# Nanobody substitutions at a helical surface of ribosome-binding factor A

The target is ribosome-binding factor A, a bacterial ribosome assembly protein, from an unclassified member of the Ignavibacteriota. The site is a helical surface where hydrophobic side chains lie among polar and charged ones. All structures and binding effects here are computed, not measured, and may be mistaken.

Target sequence: MSLRTEKVGSLIKEIIAKPISDLAIQAKAGMATVTSVVIAPDLQLAKVNVSCFAGRTKPEDFIKFLDSNKFIIKDVIAKEARLRFIPEIKFYLDDTLDQMDKIQDILDKNKSK

Starting nanobody (VHH): QVQLQESGGGLVQAGDSLRLSCTTSGSPFRFFSMGWFRQAPGEEREFGASITTIGTTNYADSVKGRFTISRDNAKNTVYLQMNSLKAEDTAVYYCAATISPLDVRSSKYLYWGQGTQVTVSS

Modelled complex:
């Protein structure tokens, strides 16, 4: 992993954090956090991982909304960053906390028996 | 793509009223804070008014009390009601959109309309 891809990923994460949080509130998806941005080695793709919770909108539906409207996020990056090429963006759901809760629930049920 | 189109400009006399409209297309309007800016010949673009996604408004001192910004999310439209117009209100009026909260600086707005001319004769 090059220092350039790490720097670009950190820059993009910093720039998009508030726009994505604002969009989540408006989409009734609750609190959304950009948990990581991973840039492909050729700098053509940015994988953006997002978690959200406490919303009425299913997290999966919010991710679909972000993908369908990702040009807005690319426009924010283009306006704020000094990058010659803005990478293509793909949004992914980070459901790590939900998976941990499901594992704990299974463990709790097994203990009660 | 987000597109903004202003309408409602024209030539009026001082003291008259005008209502500008700005219709959006190509994106979910309800997610944008909207603003109206204006630019007279030879001057920099000046903030006029803004409205957040939840209806909170902000006005430049020069228009406060005379101009009212409003939005209709069902019609994807933002309005600027301009009352008691003065010759110094003559300008091209631009509609603008952003995701961020209210800002008076034009550099913080992502999308812009082409503008509509308002001319106020004395």

Numbering runs sequentially along each chain, without an antibody scheme. Substituted residues always belong to the binder, and the partners they contact belong to the target. Each candidate is made from, and compared with, the best design so far, called the working design.

## CDR1, CDR2 and the surface around target Gln26

The first candidate combines R30N, T53L and K108V. Thr53 hydrogen-bonds to and packs against target Gln26, Arg30 grazes the same residue, and Lys108 brushes Lys79 and Glu80. With these substitutions, predicted binding goes down. No reliable pose emerges. Leucine cannot supply the threonine's hydrogen bond, which may contribute.

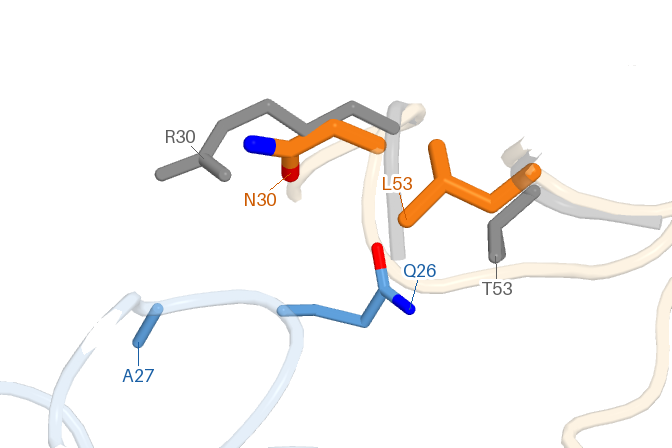
T53L and R30N laid onto the earlier pose near target Gln26 and Ala27, with old side chains gray, new ones orange and target residues blue. Dashes in these pictures mark polar contacts in a single prediction; only those that persist from model to model count as bonds in the text.

F31V and P101I alter CDR1 and CDR3. Phe31 lies against target Leu23, Gln26, Ala27 and Phe65, while Pro101 only skims Lys18 and Asp22. The modelled hold on the target is tighter. Val31 retains Leu23 and Phe65 and forms a backbone hydrogen bond to Gln26, and Ile101 packs against Asp22. A smaller side chain may let CDR1 settle closer, although either substitution could be responsible. Both enter the working design.

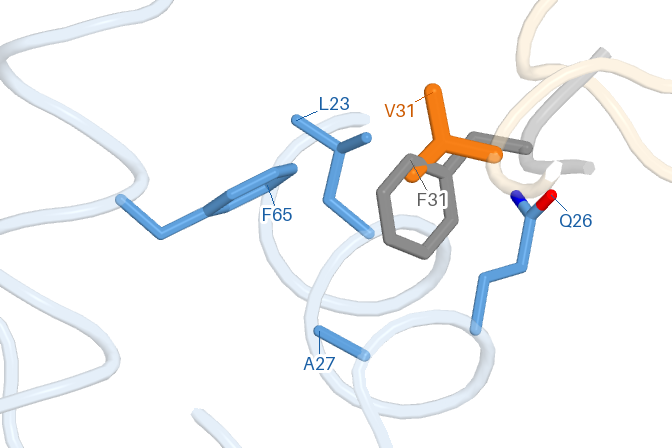
F31V beside target Leu23, Gln26, Ala27 and Phe65.

F32Y, S100N and Y111K come together. Phe32 rests on target Ile72, Ser100 grazes Asp22, and Tyr111 both packs against and hydrogen-bonds to Asp75. Compared with the working design, this candidate shows a large loss of predicted affinity. It has no dependable pose. Lysine could pair with aspartate, but may be a poor replacement for a rigid ring.

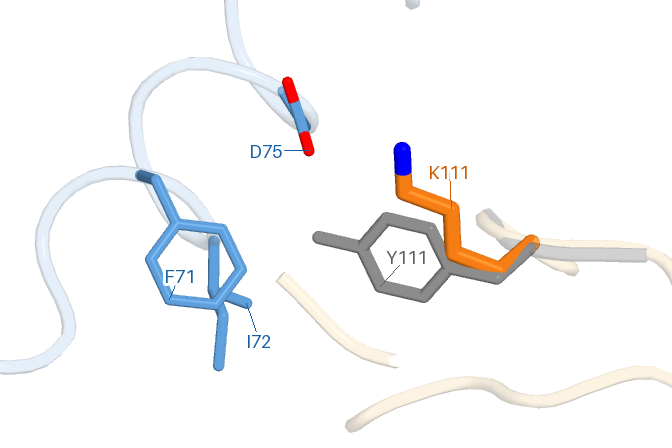
Y111K laid onto the earlier pose near target Phe71, Ile72 and Asp75.

Another candidate carries G26D, F32Y and T53P. Binder Gly26 brushes target Phe71, Phe32 covers Ile72, and Thr53 lies against Gln26. Computed affinity declines. Tyr32 and Pro53 preserve their packing, but binder Asp26 finds no steady partner and Val31 loses its backbone hydrogen bond, suggesting a shift in CDR1.

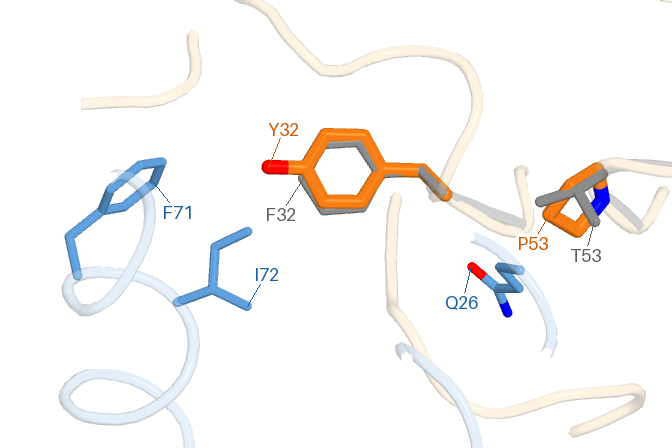
F32Y and T53P near target Gln26, Phe71 and Ile72.

S27E and V31M both fall in CDR1. Ser27 lightly meets target Asn69, Phe71 and Ile72, and Val31 contacts Leu23, Phe65 and Gln26. Making this pair lowers predicted binding. Met31 keeps its backbone hydrogen bond but leaves Leu23, and Glu27 grazes only Phe71. Binder Gln1 and Pro28 also lose their packing on Phe71 and Asn69, respectively, so the loop may sit less snugly.

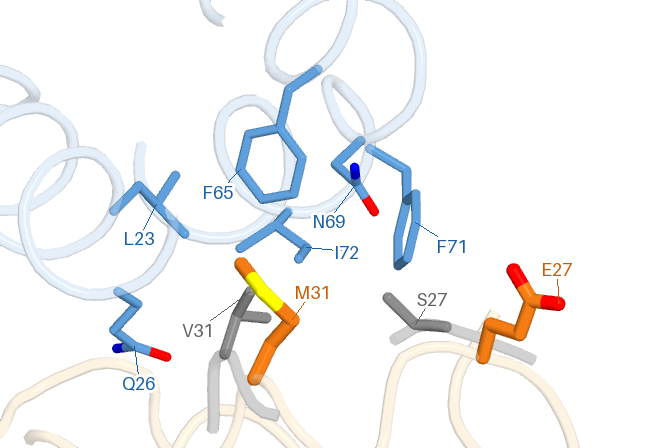
V31M and S27E near target Leu23, Gln26, Phe65 and Phe71.

G26H, V31D and S107Y replace the glycine beside target Phe71, the valine on Leu23 and Phe65, and a serine skimming Lys79. The predicted hold is much looser. The complex cannot be placed with confidence, plausibly in part because a carboxylate is costly to bury against hydrophobic residues.

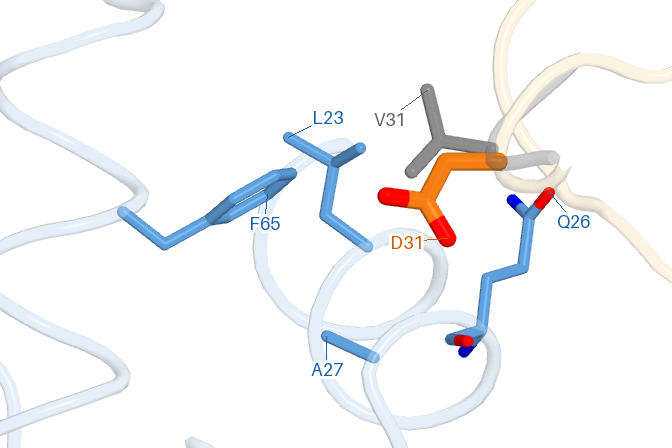
V31D laid onto the earlier pose near target Leu23, Gln26, Ala27 and Phe65.

## CDR3 and the charged margins

F32H, I101R and K108F alter residues that respectively pack on target Ile72, pack on Asp22 and, in the working design, form a salt bridge with Glu80. Against that design, the candidate shows a steep loss of computed affinity. No reliable pose is found. Losing the charge pair while making two hydrophobic contacts polar probably outweighs any attraction between Arg101 and Asp22.

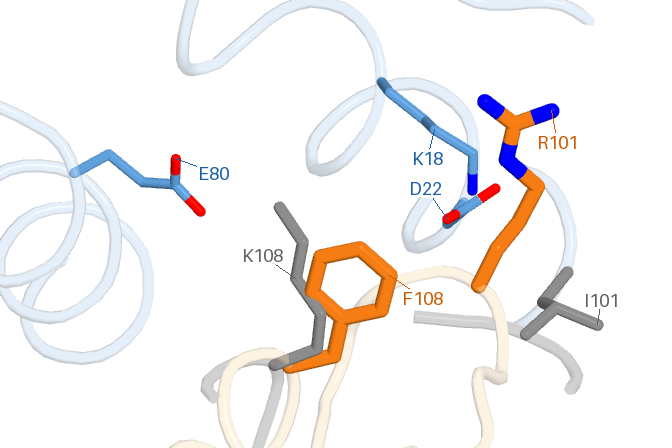
I101R and K108F laid onto the earlier pose near target Lys18, Asp22 and Glu80.

V104T changes a CDR3 residue with no steady target contact. Predicted affinity shows essentially no departure from the working design. Thr104 likewise has no partner, consistent with a similarly shaped side chain outside the interface. It is not retained.

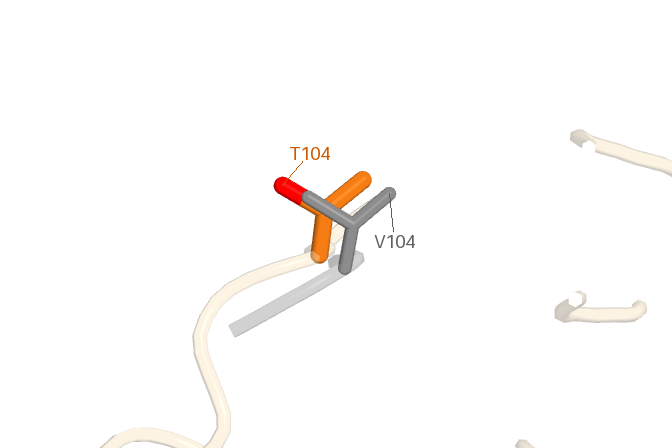
V104T, with no target residue close enough to be drawn.

L110Y replaces a leucine lying against target Val76. With this substitution, modelled binding goes down. Tyr110 keeps Val76, adds packing on Lys79 and hydrogen-bonds to Glu80, while distant binder Gln1 loses Phe71. These contacts do not readily explain the decline.

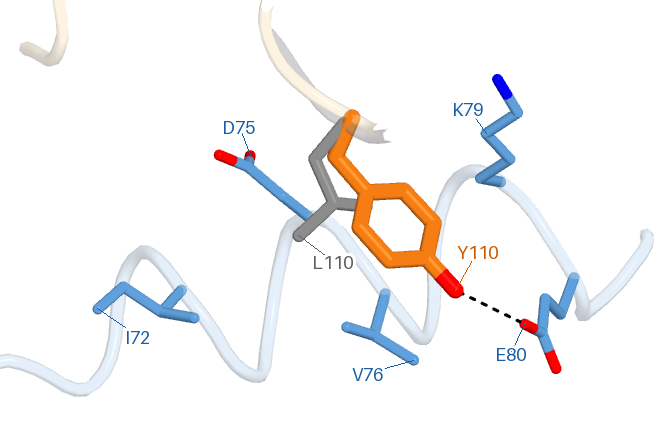
L110Y beside target Val76, Lys79 and Glu80.

S100N and I101K both border target Asp22, which Ser100 grazes and Ile101 packs against. The computed hold becomes far looser. There is no credible pose. As with arginine, a positive residue at 101 brings no evident benefit, though Asn100 could equally be at fault.

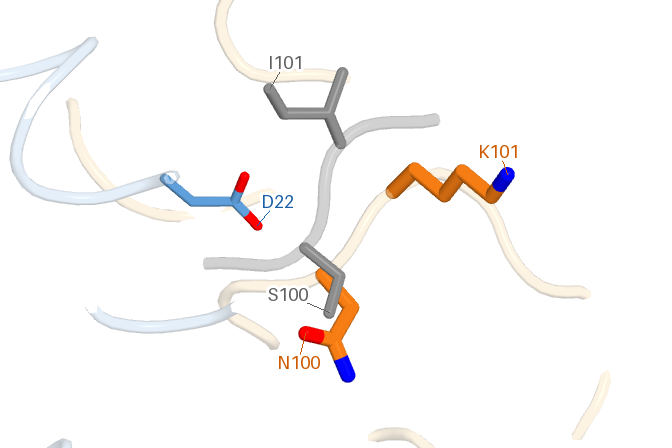
I101K and S100N beside target Asp22.

K108N and L110S replace the salt-bridge partner of target Glu80 and the leucine on Val76. Relative to the working design, the pair brings a large loss of predicted affinity. The pose is unresolved, probably because short, neutral, polar side chains supply neither the charge nor the hydrophobic cover.

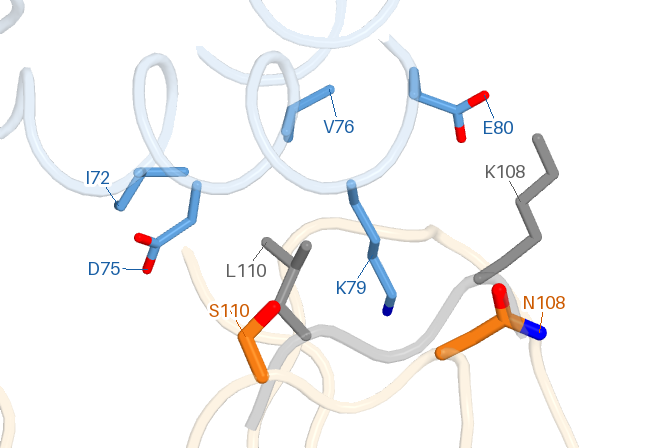
L110S and K108N near target Val76, Lys79 and Glu80.

## CDR1 along target Phe65 to Ile72, and neighbouring loops

S27L alone replaces the serine that brushes target Asn69, Phe71 and Ile72. Computed affinity improves greatly. Leu27 itself only grazes Phe71, but binder Pro28 gains packing on Phe65 and Ile72, and Thr53 regains a hydrogen bond to Gln26. Meanwhile Gln1 leaves Phe71, and Val31 and Ile99 lose backbone hydrogen bonds to Gln26. The benefit therefore seems indirect, perhaps through reshaping CDR1. S27L is carried forward.

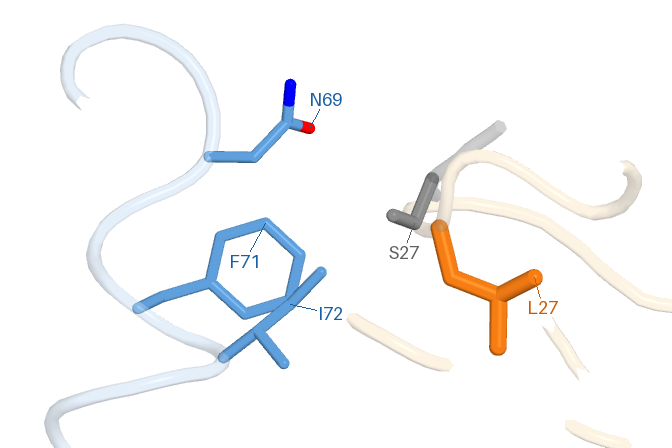
S27L near target Asn69, Phe71 and Ile72.

P28S and F32E replace the proline on target Phe65, Asn69 and Ile72 and the phenylalanine that also covers Ile72. With both made, predicted binding falls sharply. No trustworthy pose remains. The pair probably strips hydrophobic cover from Ile72, and serine may also loosen the loop.

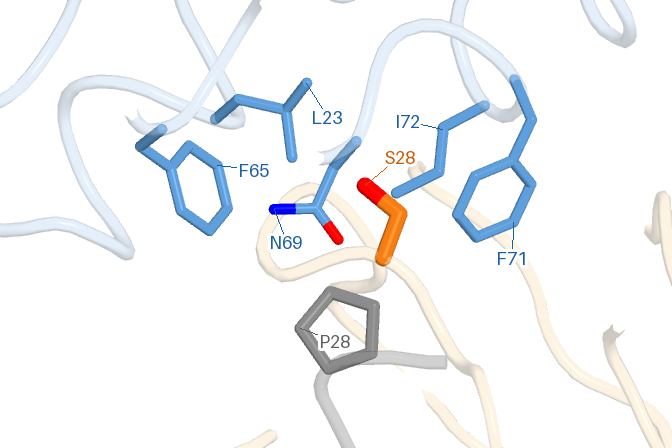
P28S laid onto the earlier pose near target Phe65, Asn69 and Ile72.

R30S, T53N and L102G span all three CDRs. Arg30 skims target Gln26, Thr53 packs against and hydrogen-bonds to it, and Leu102 has no steady partner. The modelled hold is tighter. Asn53 hydrogen-bonds to the Gln26 backbone, Ser30 still only grazes that residue, and Gly102 makes no steady contact. Val31 and Ile99 recover their backbone hydrogen bonds to Gln26, and Ile101 gains packing on Asp22. This fuller polar network may explain the gain, although no single substitution can be credited. All three join the working design.

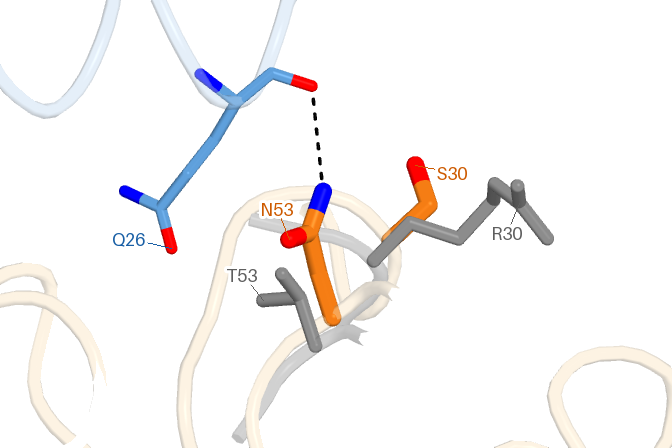
T53N and R30S beside target Gln26.

V31L lengthens a side chain that now packs against target Leu23, Gln26, Ala27 and Phe65, at a position whose backbone also bonds to Gln26. Compared with the working design, it shows a large loss of predicted affinity. Leu31 keeps only the packing on Gln26 and Phe65. Binder Pro28 leaves Phe65 and Asn69, and Asn53 loses its hydrogen bond, though Leu110 gains Asp75. Since the larger phenylalanine reached all four partners in the starting design, shape seems to matter as well as size.

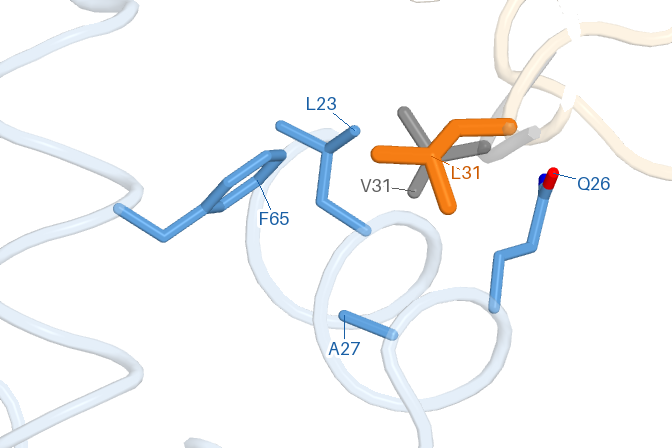
V31L beside target Leu23, Gln26, Ala27 and Phe65.

## Target Gln26 and the adjoining hydrophobic patch

S30K, N53I and S100P alter a serine grazing target Gln26, the asparagine bonded to its backbone, and a serine brushing Lys18 and Asp22. Computed affinity declines steeply. The pose is indeterminate. Isoleucine cannot donate the side-chain hydrogen bond, and proline may distort CDR3.

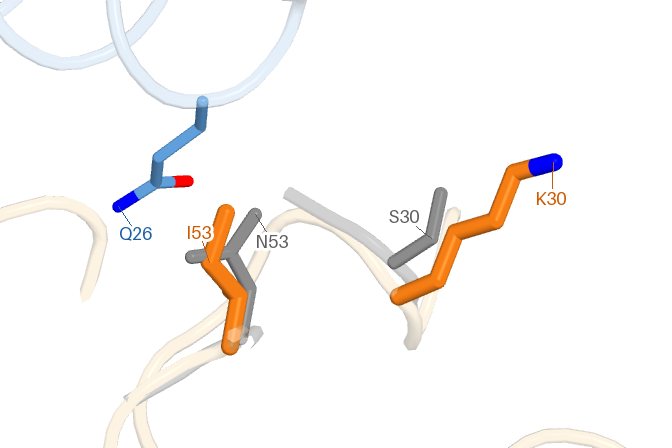
N53I and S30K beside target Gln26.

N53R and I99M change that same asparagine and an isoleucine that packs on target Pro19, Leu23 and Ile72 and bonds through its backbone to Gln26. With these substitutions, predicted binding drops a long way. No convincing pose is obtained. Both replacements are longer and more flexible, and may fit this close-set region poorly.

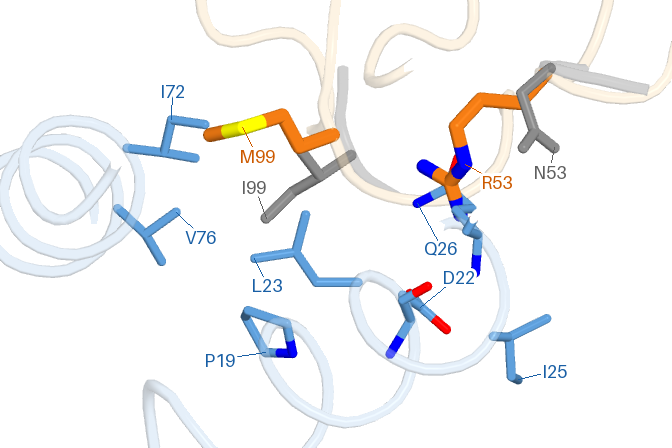
I99M and N53R laid onto the earlier pose near target Pro19, Leu23, Gln26 and Ile72.

L27G, P28Y and N53S replace the leucine skimming target Phe71, the proline on Phe65, Asn69 and Ile72, and the asparagine at Gln26. The expected hold is much looser. Gly27 still grazes Phe71, but Tyr28 packs only on Asn69 and Ser53 merely brushes Gln26. Val31 loses target Ala27, while Ile99 loses its hydrogen bond and Ile101 its packing at Gln26. The loops appear to disengage together.

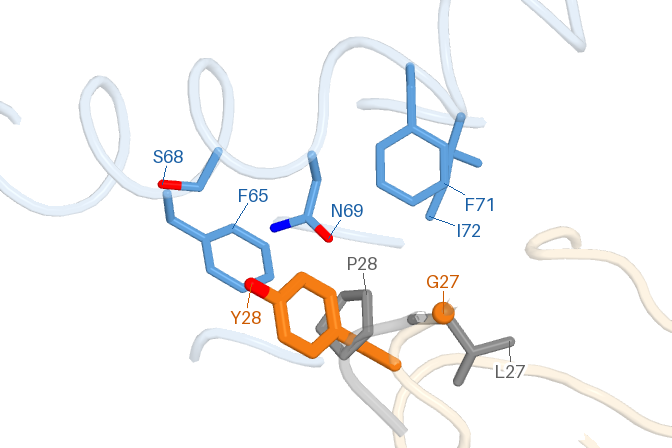
P28Y and L27G near target Phe65, Asn69, Phe71 and Ile72.

G26I, I99L and S107I alter the glycine beside target Phe71, the isoleucine on Pro19, Leu23 and Ile72, and the serine near Lys79. Against the working design, the candidate shows a large loss of modelled affinity. It yields no secure pose. Leucine's different branching may matter, as may the loss of glycine's backbone freedom.

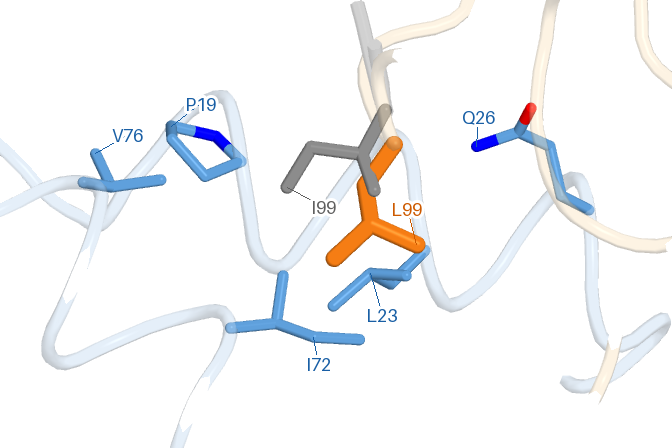
I99L laid onto the earlier pose near target Pro19, Leu23, Gln26 and Ile72.

## What the target wants from a binder

The best design carries S27L, R30S, F31V, T53N, P101I and L102G. It is predicted to bind far better than the starting nanobody, with a confidently modelled interface.

Final sequence: QVQLQESGGGLVQAGDSLRLSCTTSGLPFSVFSMGWFRQAPGEEREFGASITNIGTTNYADSVKGRFTISRDNAKNTVYLQMNSLKAEDTAVYYCAATISIGDVRSSKYLYWGQGTQVTVSS

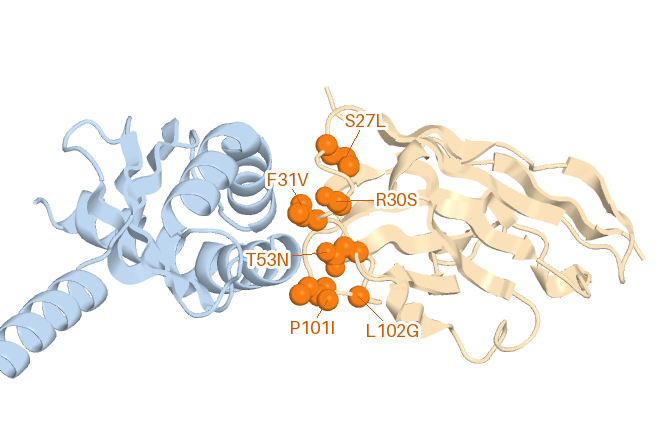
The final complex, with the target pale blue, the binder pale orange and side chains that differ from the start as orange spheres.

The predictions favor closely fitted hydrophobic side chains over target Pro19, Leu23, Phe65 and Ile72, supplied by binder Pro28, Val31, Phe32 and Ile99. Binder Leu27 appears to support this arrangement indirectly, while framework Val2 covers target Phe71.

Target Gln26 is the polar hub, engaged by the backbone at binder positions 31 and 99 and by a short hydrogen-bonding side chain, asparagine, at 53. At the margins, the favored design places Ile101 against target Asp22, Ile25 and Gln26, Leu110 on Val76, Tyr111 at Asp75, and positively charged Lys108 opposite Glu80.

The predictions most clearly disfavor leucine at binder position 31 and tyrosine at 110. Evidence from combined substitutions also argues against charges on the hydrophobic patch, basic residues at 101, removing the charge at 108, and replacing binder Gly26, Pro28, Ser100 or Ile99.